# Questions at the interface: a nanobody against a cobalt ABC transporter substrate-binding protein

Target, cobalt ABC transporter substrate-binding protein (possibly one domain of it): MKKTLSLAIAALSLTATAQAHQVWIEQPAGKPPVIRFGEFAENLREASPGYLDSFGKMSATLITAKGEAPLTVTKAADGFTLSGKVDKKDGLVAESPMSALRKFKQGGGEALETWFQMSARYVPTTAAAVAPKLVMDIVPTGQAGEFEVVLKGQPLPKAKLVAMVDSGWEQTAYTDAQGKARFVLPWKTQYVLRAMHIDRTPGERPAANGPEHYDAIGYVSTLTFVKPDGVAPLPAAPVRPPNKLPAAAAPAAPAAAAPAAPAAAAPAK

Starting binder, a nanobody: QVQLVESGGGLVQVGGSLRLSCVVSGSVYGIESMGWYRQAPGKRREMVADIYSNGDTDYAGSVKGRFTISRDNAKKTSYLQMNNVKPEDTGVYYCRLLSPKDYWGQGTQVTVSS

Structure prediction before any mutation:
Amino acid sequence: MKKTLSLAIAALSLTATAQAHQVWIEQPAGKPPVIRFGEFAENLREASPGYLDSFGKMSATLITAKGEAPLTVTKAADGFTLSGKVDKKDGLVAESPMSALRKFKQGGGEALETWFQMSARYVPTTAAAVAPKLVMDIVPTGQAGEFEVVLKGQPLPKAKLVAMVDSGWEQTAYTDAQGKARFVLPWKTQYVLRAMHIDRTPGERPAANGPEHYDAIGYVSTLTFVKPDGVAPLPAAPVRPPNKLPAAAAPAAPAAAAPAAPAAAAPAK
Amino acid sequence: QVQLVESGGGLVQVGGSLRLSCVVSGSVYGIESMGWYRQAPGKRREMVADIYSNGDTDYAGSVKGRFTISRDNAKKTSYLQMNNVKPEDTGVYYCRLLSPKDYWGQGTQVTVSS
């Protein structure tokens, strides 16, 4: 449980959730690839209607030896299905902004109106270096267990990079001055690596009633791959059901009566 | 399909009171929060008050103690009670709904006159 403000966090869990939640790409056998939103290591996949409805336009690109091609993205009940012929030996990238600004509090400071940008990469192998493409990207370097985090075309030093498997096993590493981090990855299974970075450069975005100010952009990016060798994995963590939006009819205690505004005092006699 | 309609704006004298209402029409699956934002001439839009589904509230420091946000879930309505208004409270007030996308009303003008 994250301690963000200690308020009824279920109502605000998406703000903390956007910090912890990620998108990632799955390649189920015999089915189209799917982009999930949730917590990979907790076996939590958000649904529509629900928190899967948090995104602006989701885009996806197929990466092959011959070049790149856009993929059609279709929202389903529990993820975004990618249409088109996708070979498991091809790469994939996906990205979407979240549609609402979210309050984000880091280190006990003032909450920032933050525009989160979610992205995911799938690579068919980590044995070869991959050129970055996403605004924030996580790519293999070609060295065993070594990955690079890139932001806006530059290595991102001191970034926290978390490697996860679906049993709940996690490992944390921090990138060095060249944006590289190294893991010991023991399991023969699917891994999802996640990084987050808050860019505190404020800006404006188009919105329904004119430009909307944001204090920061929050990048949350993943890399998915299957390690073909290693120790047999532990069982997946129990399925967590998707979170529900807070019910409109919460039985809130009546707001403690704020002192009535001082009635315009009758003139003292 | 989801629309937010503000009402209750207008002219109010310094020290006076005004009550804004925002009615949500259309279907929503649930509500994370409802809020009020304002934009004064020459300033960016700023948060005034938020109310969460559990009843918790947040206020901008400039309005704390003077403004009260509340909601009526059965009517899908939020209210902003503005007391002891100051000239600095002049602006266009927008209703916001978070579910999990955000929705905005078109705004209602509040003008505080001396």

Every structure here is a prediction, and the binding outcomes are computed from those structures, not measured.

## CDR3's proline, and the CDR1 and CDR2 loops

Q: The first step tries P100→E in CDR3 of the starting design, which serves as the working design. P100 packs against the target's Y51, D53 and L245, and its backbone hydrogen-bonds to the target's R102. Real talk, is P100→E bad news for binding?

A: Yes, predicted binding suffers badly, and P100 stays. The variant's model settles on no reliable placement, so E100 has no contacts to read. A likely reason is that a charged side chain replaces a compact nonpolar one beside Y51 and L245, with the negative D53 close by.

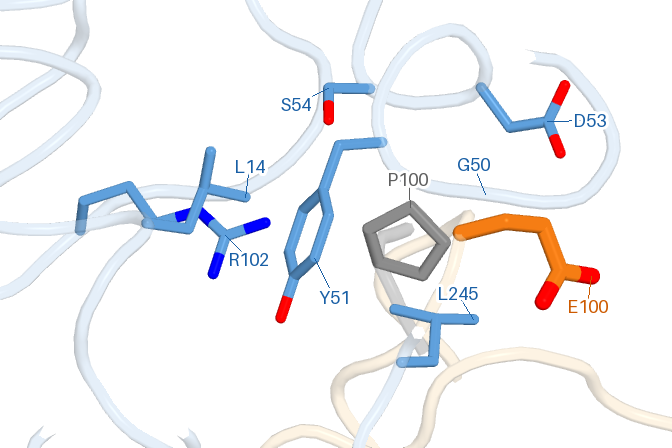
P100→E laid onto the earlier design's pose, with target residues including Y51, D53, R102 and L245; the old side chain is gray, the new one orange and the target's residues blue. Here and below, any dashes link polar atoms that lie close in one sampled model; the discussion ignores those that don't recur across predictions.

Q: The next step pairs G30→S in CDR1 with N54→D in CDR2. G30 only grazes the target's L245 and P246, and N54 only grazes A252. Does the G30→S/N54→D variant lose affinity for the target?

A: No, affinity is predicted to stay about the same, and the working design is kept. The binder shifts in the model: S30 now packs against L245, and D54 against the target's P259. These new contacts bring no visible gain, and the contacts don't show why.

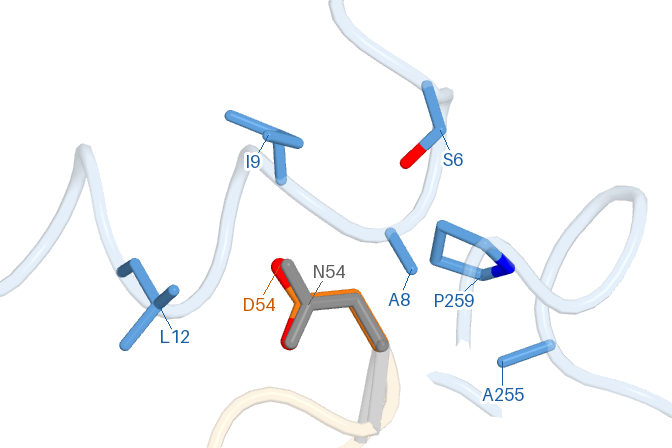
N54→D, with the old binder laid onto the new pose, near target residues including I9, L12 and P259.

Q: K101→E reverses a charge in CDR3. K101 has only light contact with the target's D53, F55 and S99. Tell me whether K101→E leaves the binder binding the target better or worse than the working design.

A: Worse, by prediction, so K101 remains. The model gives no dependable position for E101. A plausible reason is charge: lysine is at ease near the negative D53, while glutamate would be repelled by it.

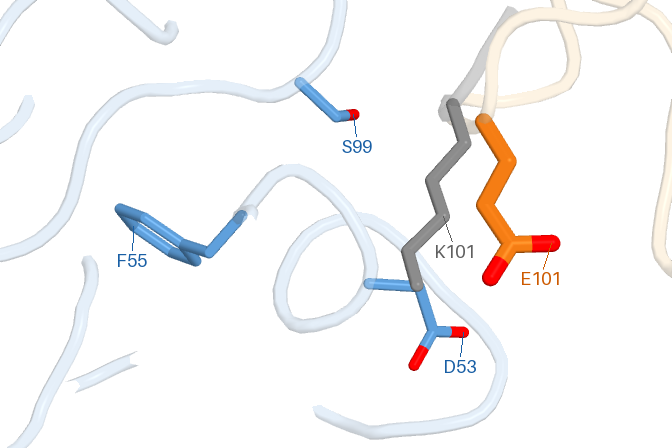
K101→E near the target's D53, F55 and S99.

## CDR2's outer edge and the base of CDR3

Q: N54→M is a substitution in CDR2, tried on the same working design. N54 lightly touches the target's A252 and little else. Could N54→M cost the binder some of its grip on the target?

A: Yes, the grip is predicted to loosen greatly, and N54 is retained. No trustworthy pose emerges for M54. So slight a starting contact doesn't explain so large a loss; perhaps this exposed spot suits a polar side chain better than a greasy one.

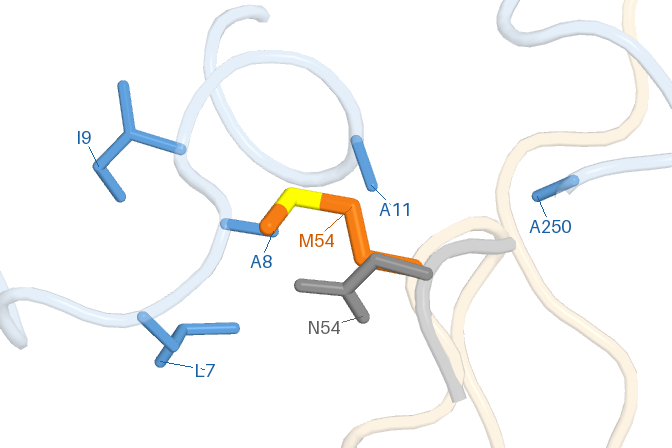
N54→M laid onto the earlier design's pose, near target residues including L7, I9 and A250.

Q: R96→E sits at the base of CDR3. The side chain of R96 hydrogen-bonds to the backbone of the target's L101. Summarise the binding consequence of the R96→E variant for the target.

A: Strongly reduced binding, as modelled, so R96 stays. E96 cannot be placed with confidence. Glutamate is shorter than arginine and opposite in charge, so it probably cannot replace the bond to L101.

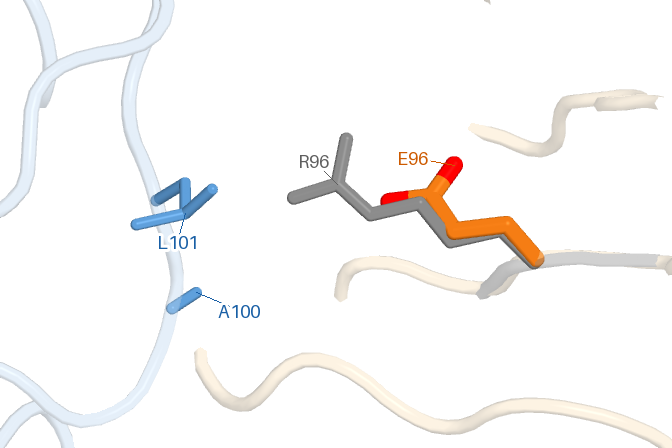
R96→E laid onto the earlier design's pose, with the target's A100 and L101.

Q: The next step joins S53→N in CDR2 to K101→T in CDR3. S53 packs against the target's P246, while K101 has its light contacts with D53, F55 and S99. Real talk, is S53→N/K101→T bad news for binding?

A: No, good news: predicted binding rises, and both substitutions enter the working design. The pose shifts. N53 still packs against P246, T101 hydrogen-bonds to S99, and the binder's Y37 gains a hydrogen bond to the target's E113, though Y94 loses its packing on N209. The new polar contacts may help, but the two substitutions are never separated, so neither can claim the gain.

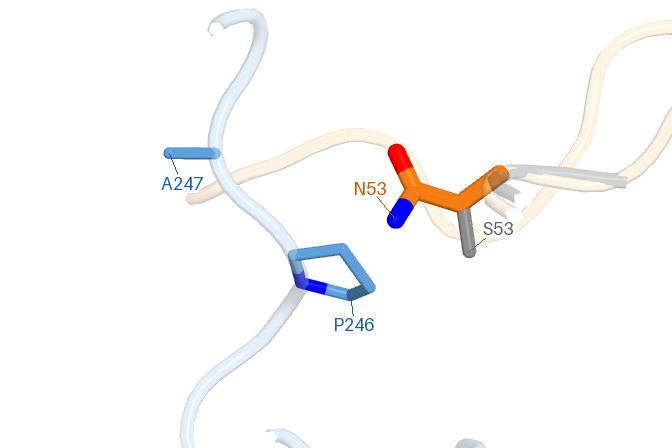
S53→N, with the old binder laid onto the new pose, near the target's P246 and A247.

## CDR1 and CDR2 on the new working design

Q: G30→L puts a large nonpolar side chain in CDR1, where G30 only brushes the target's L245 and P246. Does the G30→L variant lose affinity for the target?

A: No, it is predicted to gain affinity, and L30 joins the working design. The binder takes up a different pose, with L30 packed against the target's G50, Y51 and L245. Glycine has no side chain to offer; leucine probably helps by covering nonpolar surface.

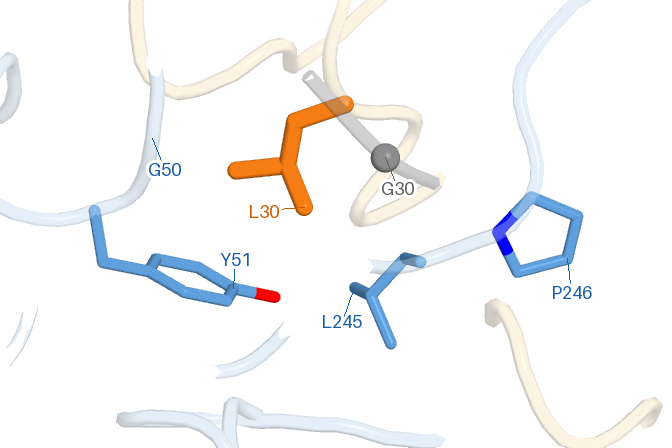
G30→L near the target's G50, Y51, L245 and P246.

Q: N54→D returns, this time alone. In the current pose, N54 lightly touches the target's I9. Tell me whether N54→D leaves the binder binding the target better or worse than the working design.

A: Neither; predicted binding looks about equal, and N54 is kept. The pose shifts and D54 makes only slight contact with the target's L14. One light contact replaces another, which may be why little changes.

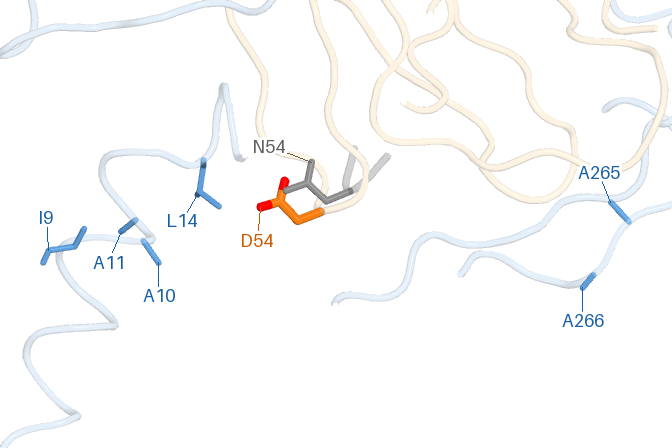
N54→D near target residues including I9, A11 and L14.

Q: S33→T adds a single methyl group in CDR1. S33 has no lasting contact with the target. Could S33→T cost the binder some of its grip on the target?

A: Yes, the grip is expected to loosen greatly, so S33 stays. T33 has no reliable pose. Target contacts can't explain this; the added bulk may disturb the binder's own loop.

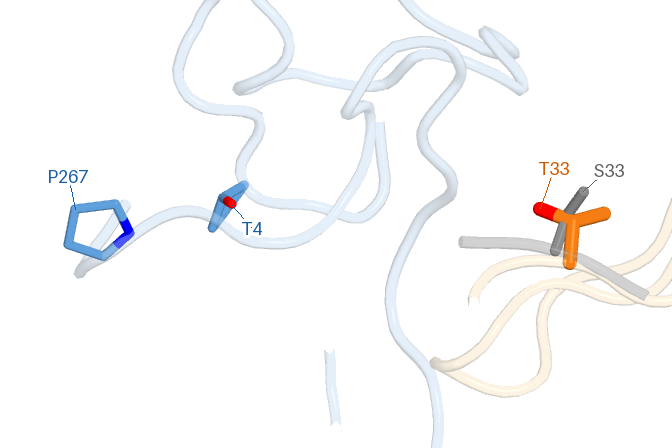
S33→T, with the target's T4 and P267.

Q: D50→L removes a charge from CDR2. D50 forms a salt bridge with the target's K103. Summarise the binding consequence of the D50→L variant for the target.

A: Sharply reduced binding, by prediction, and D50 is kept. L50 finds no dependable placement. Leucine has no charge with which to answer K103, so the lost salt bridge is the likely reason.

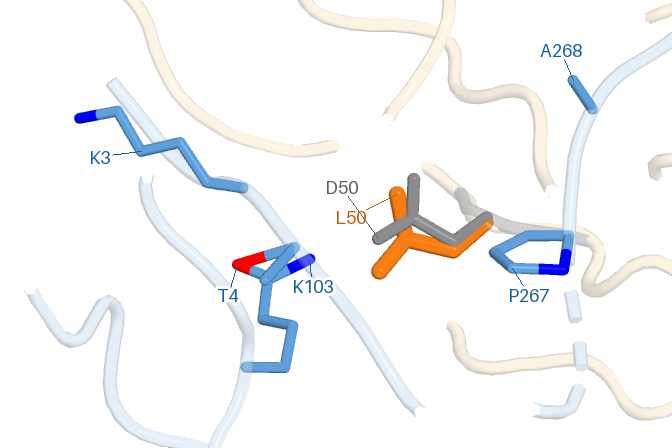
D50→L laid onto the earlier design's pose, with target residues including K103 and P267.

## CDR1 together with its neighbours

Q: I31→L in CDR1 comes with R96→K in CDR3. I31 lightly touches the target's L245 and P246, and the side chain of R96 still hydrogen-bonds to the backbone of L101. Real talk, is I31→L/R96→K bad news for binding?

A: Yes, predicted binding suffers heavily, and neither substitution is adopted. Neither new residue can be placed reliably. Lysine keeps the positive charge but differs in shape, so it may not hold the bond to L101; still, the pair leaves the blame unassigned.

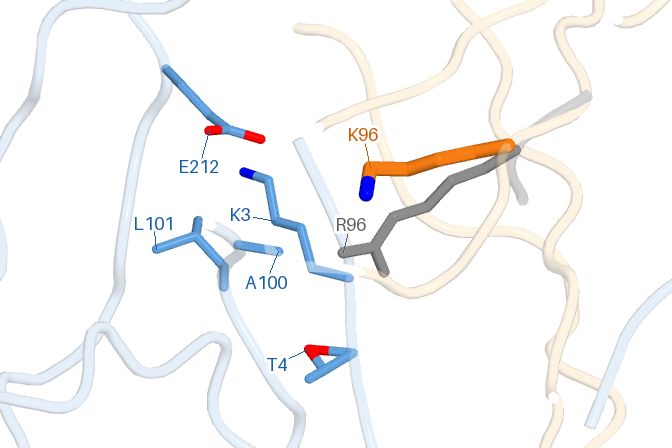
R96→K laid onto the earlier design's pose, with target residues including A100, L101 and E212.

Q: Y29→R and G35→Y both fall in CDR1. Y29 packs against the target's P49, whereas G35 has no steady target contact. Does the Y29→R/G35→Y variant lose affinity for the target?

A: Yes, much affinity is predicted to be lost, and the working design stands. No confident position is found for R29 or Y35. Arginine gives up the aromatic ring that meets P49, and tyrosine is far bulkier than glycine; either could be at fault.

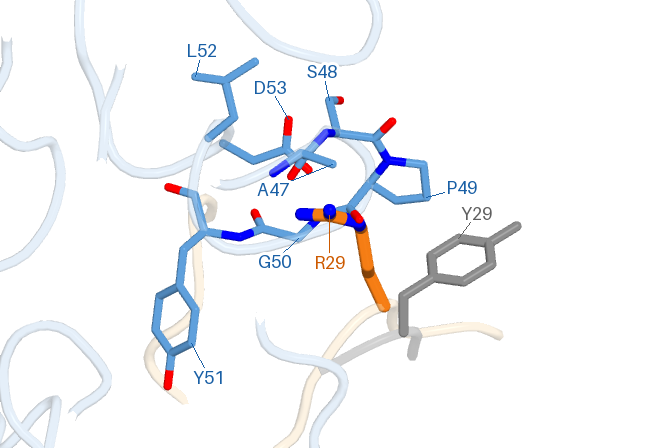
Y29→R laid onto the earlier design's pose, with target residues including P49, Y51 and D53.

Q: E32→Y in CDR1 is paired with N54→Y in CDR2. E32 packs against the target's Y51 and forms a salt bridge with R102; N54 only skims I9. Tell me whether E32→Y/N54→Y leaves the binder binding the target better or worse than the working design.

A: Far worse, by prediction, so E32 and N54 both remain. The model cannot settle either tyrosine. Losing the negative charge opposite R102 is a likely contributor, but bulk at position 54 may matter too.

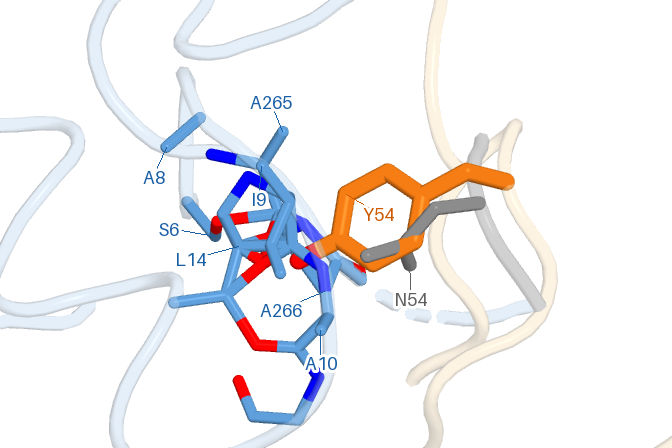
N54→Y laid onto the earlier design's pose, near target residues including I9, A11 and L14.

Q: Y29→F changes very little: it keeps the ring and drops the hydroxyl. Y29 packs against the target's P49. Could Y29→F cost the binder some of its grip on the target?

A: Yes, the grip is predicted to loosen greatly, and Y29 stays. F29 has no trustworthy pose. Phenylalanine could in principle still pack on P49, so that contact doesn't explain the loss; the hydroxyl's polarity may matter here.

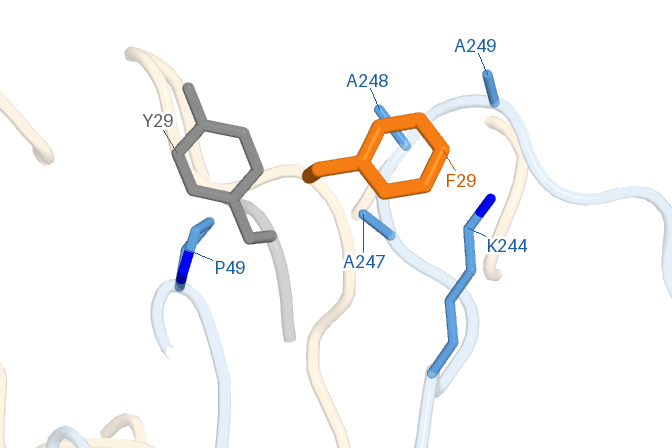
Y29→F laid onto the earlier design's pose, with target residues including P49, K244 and A248.

## A serine inside CDR3

Q: S99→A trims a hydroxyl from CDR3. S99 has no steady contact with the target. Summarise the binding consequence of the S99→A variant for the target.

A: Enhanced binding, as modelled, and A99 enters the working design. The pose shifts, yet A99 also lacks steady target contact. Any benefit is therefore probably indirect, perhaps through the loop itself; the contacts don't settle it.

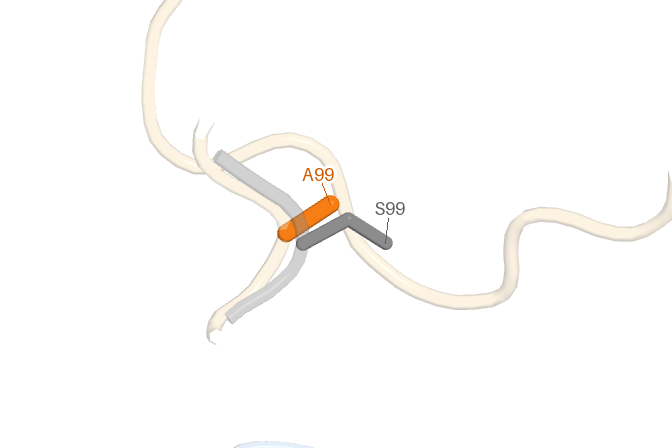
S99→A, with no target residue close enough to be drawn.

## The final interface

Q: Which design is the overall best?

A: It is the starting nanobody with G30→L, S53→N, S99→A and K101→T. It is predicted to bind far better than the start, though confidence in its modelled interface is only moderate.

Final design: QVQLVESGGGLVQVGGSLRLSCVVSGSVYLIESMGWYRQAPGKRREMVADIYNNGDTDYAGSVKGRFTISRDNAKKTSYLQMNNVKPEDTGVYYCRLLAPTDYWGQGTQVTVSS

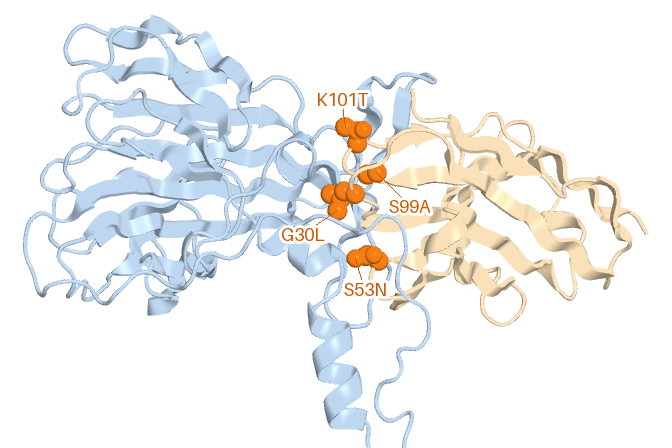
The whole final complex, target pale blue and binder pale orange, with the side chains that differ from the start as orange spheres.

Q: What does this target want from a binder?

A: The predictions favor negative side chains facing its positive strand residues: E32 opposite R102 and D50 opposite K103. D50→L is costly alone; E32→Y is tested only alongside N54→Y. In the final model D58 also pairs with K105, though no step tests it.

Around Y51 and L245, they favor nonpolar contact, from L30 and P100. Y29, against P49, is best left as tyrosine: even phenylalanine fares far worse. R96 is best kept for its bond to L101's backbone, since glutamate fails there and lysine fails in company with I31→L.

Q: What should be avoided?

A: The predictions disfavor a negative charge at 100 or 101, near D53. Threonine at 101 is acceptable in the winning pair with N53. Position 54 tolerates asparagine or aspartate but not methionine, and tyrosine there remains doubtful. Finally, residues without target contact still count: S33 is best left alone, while alanine suits position 99.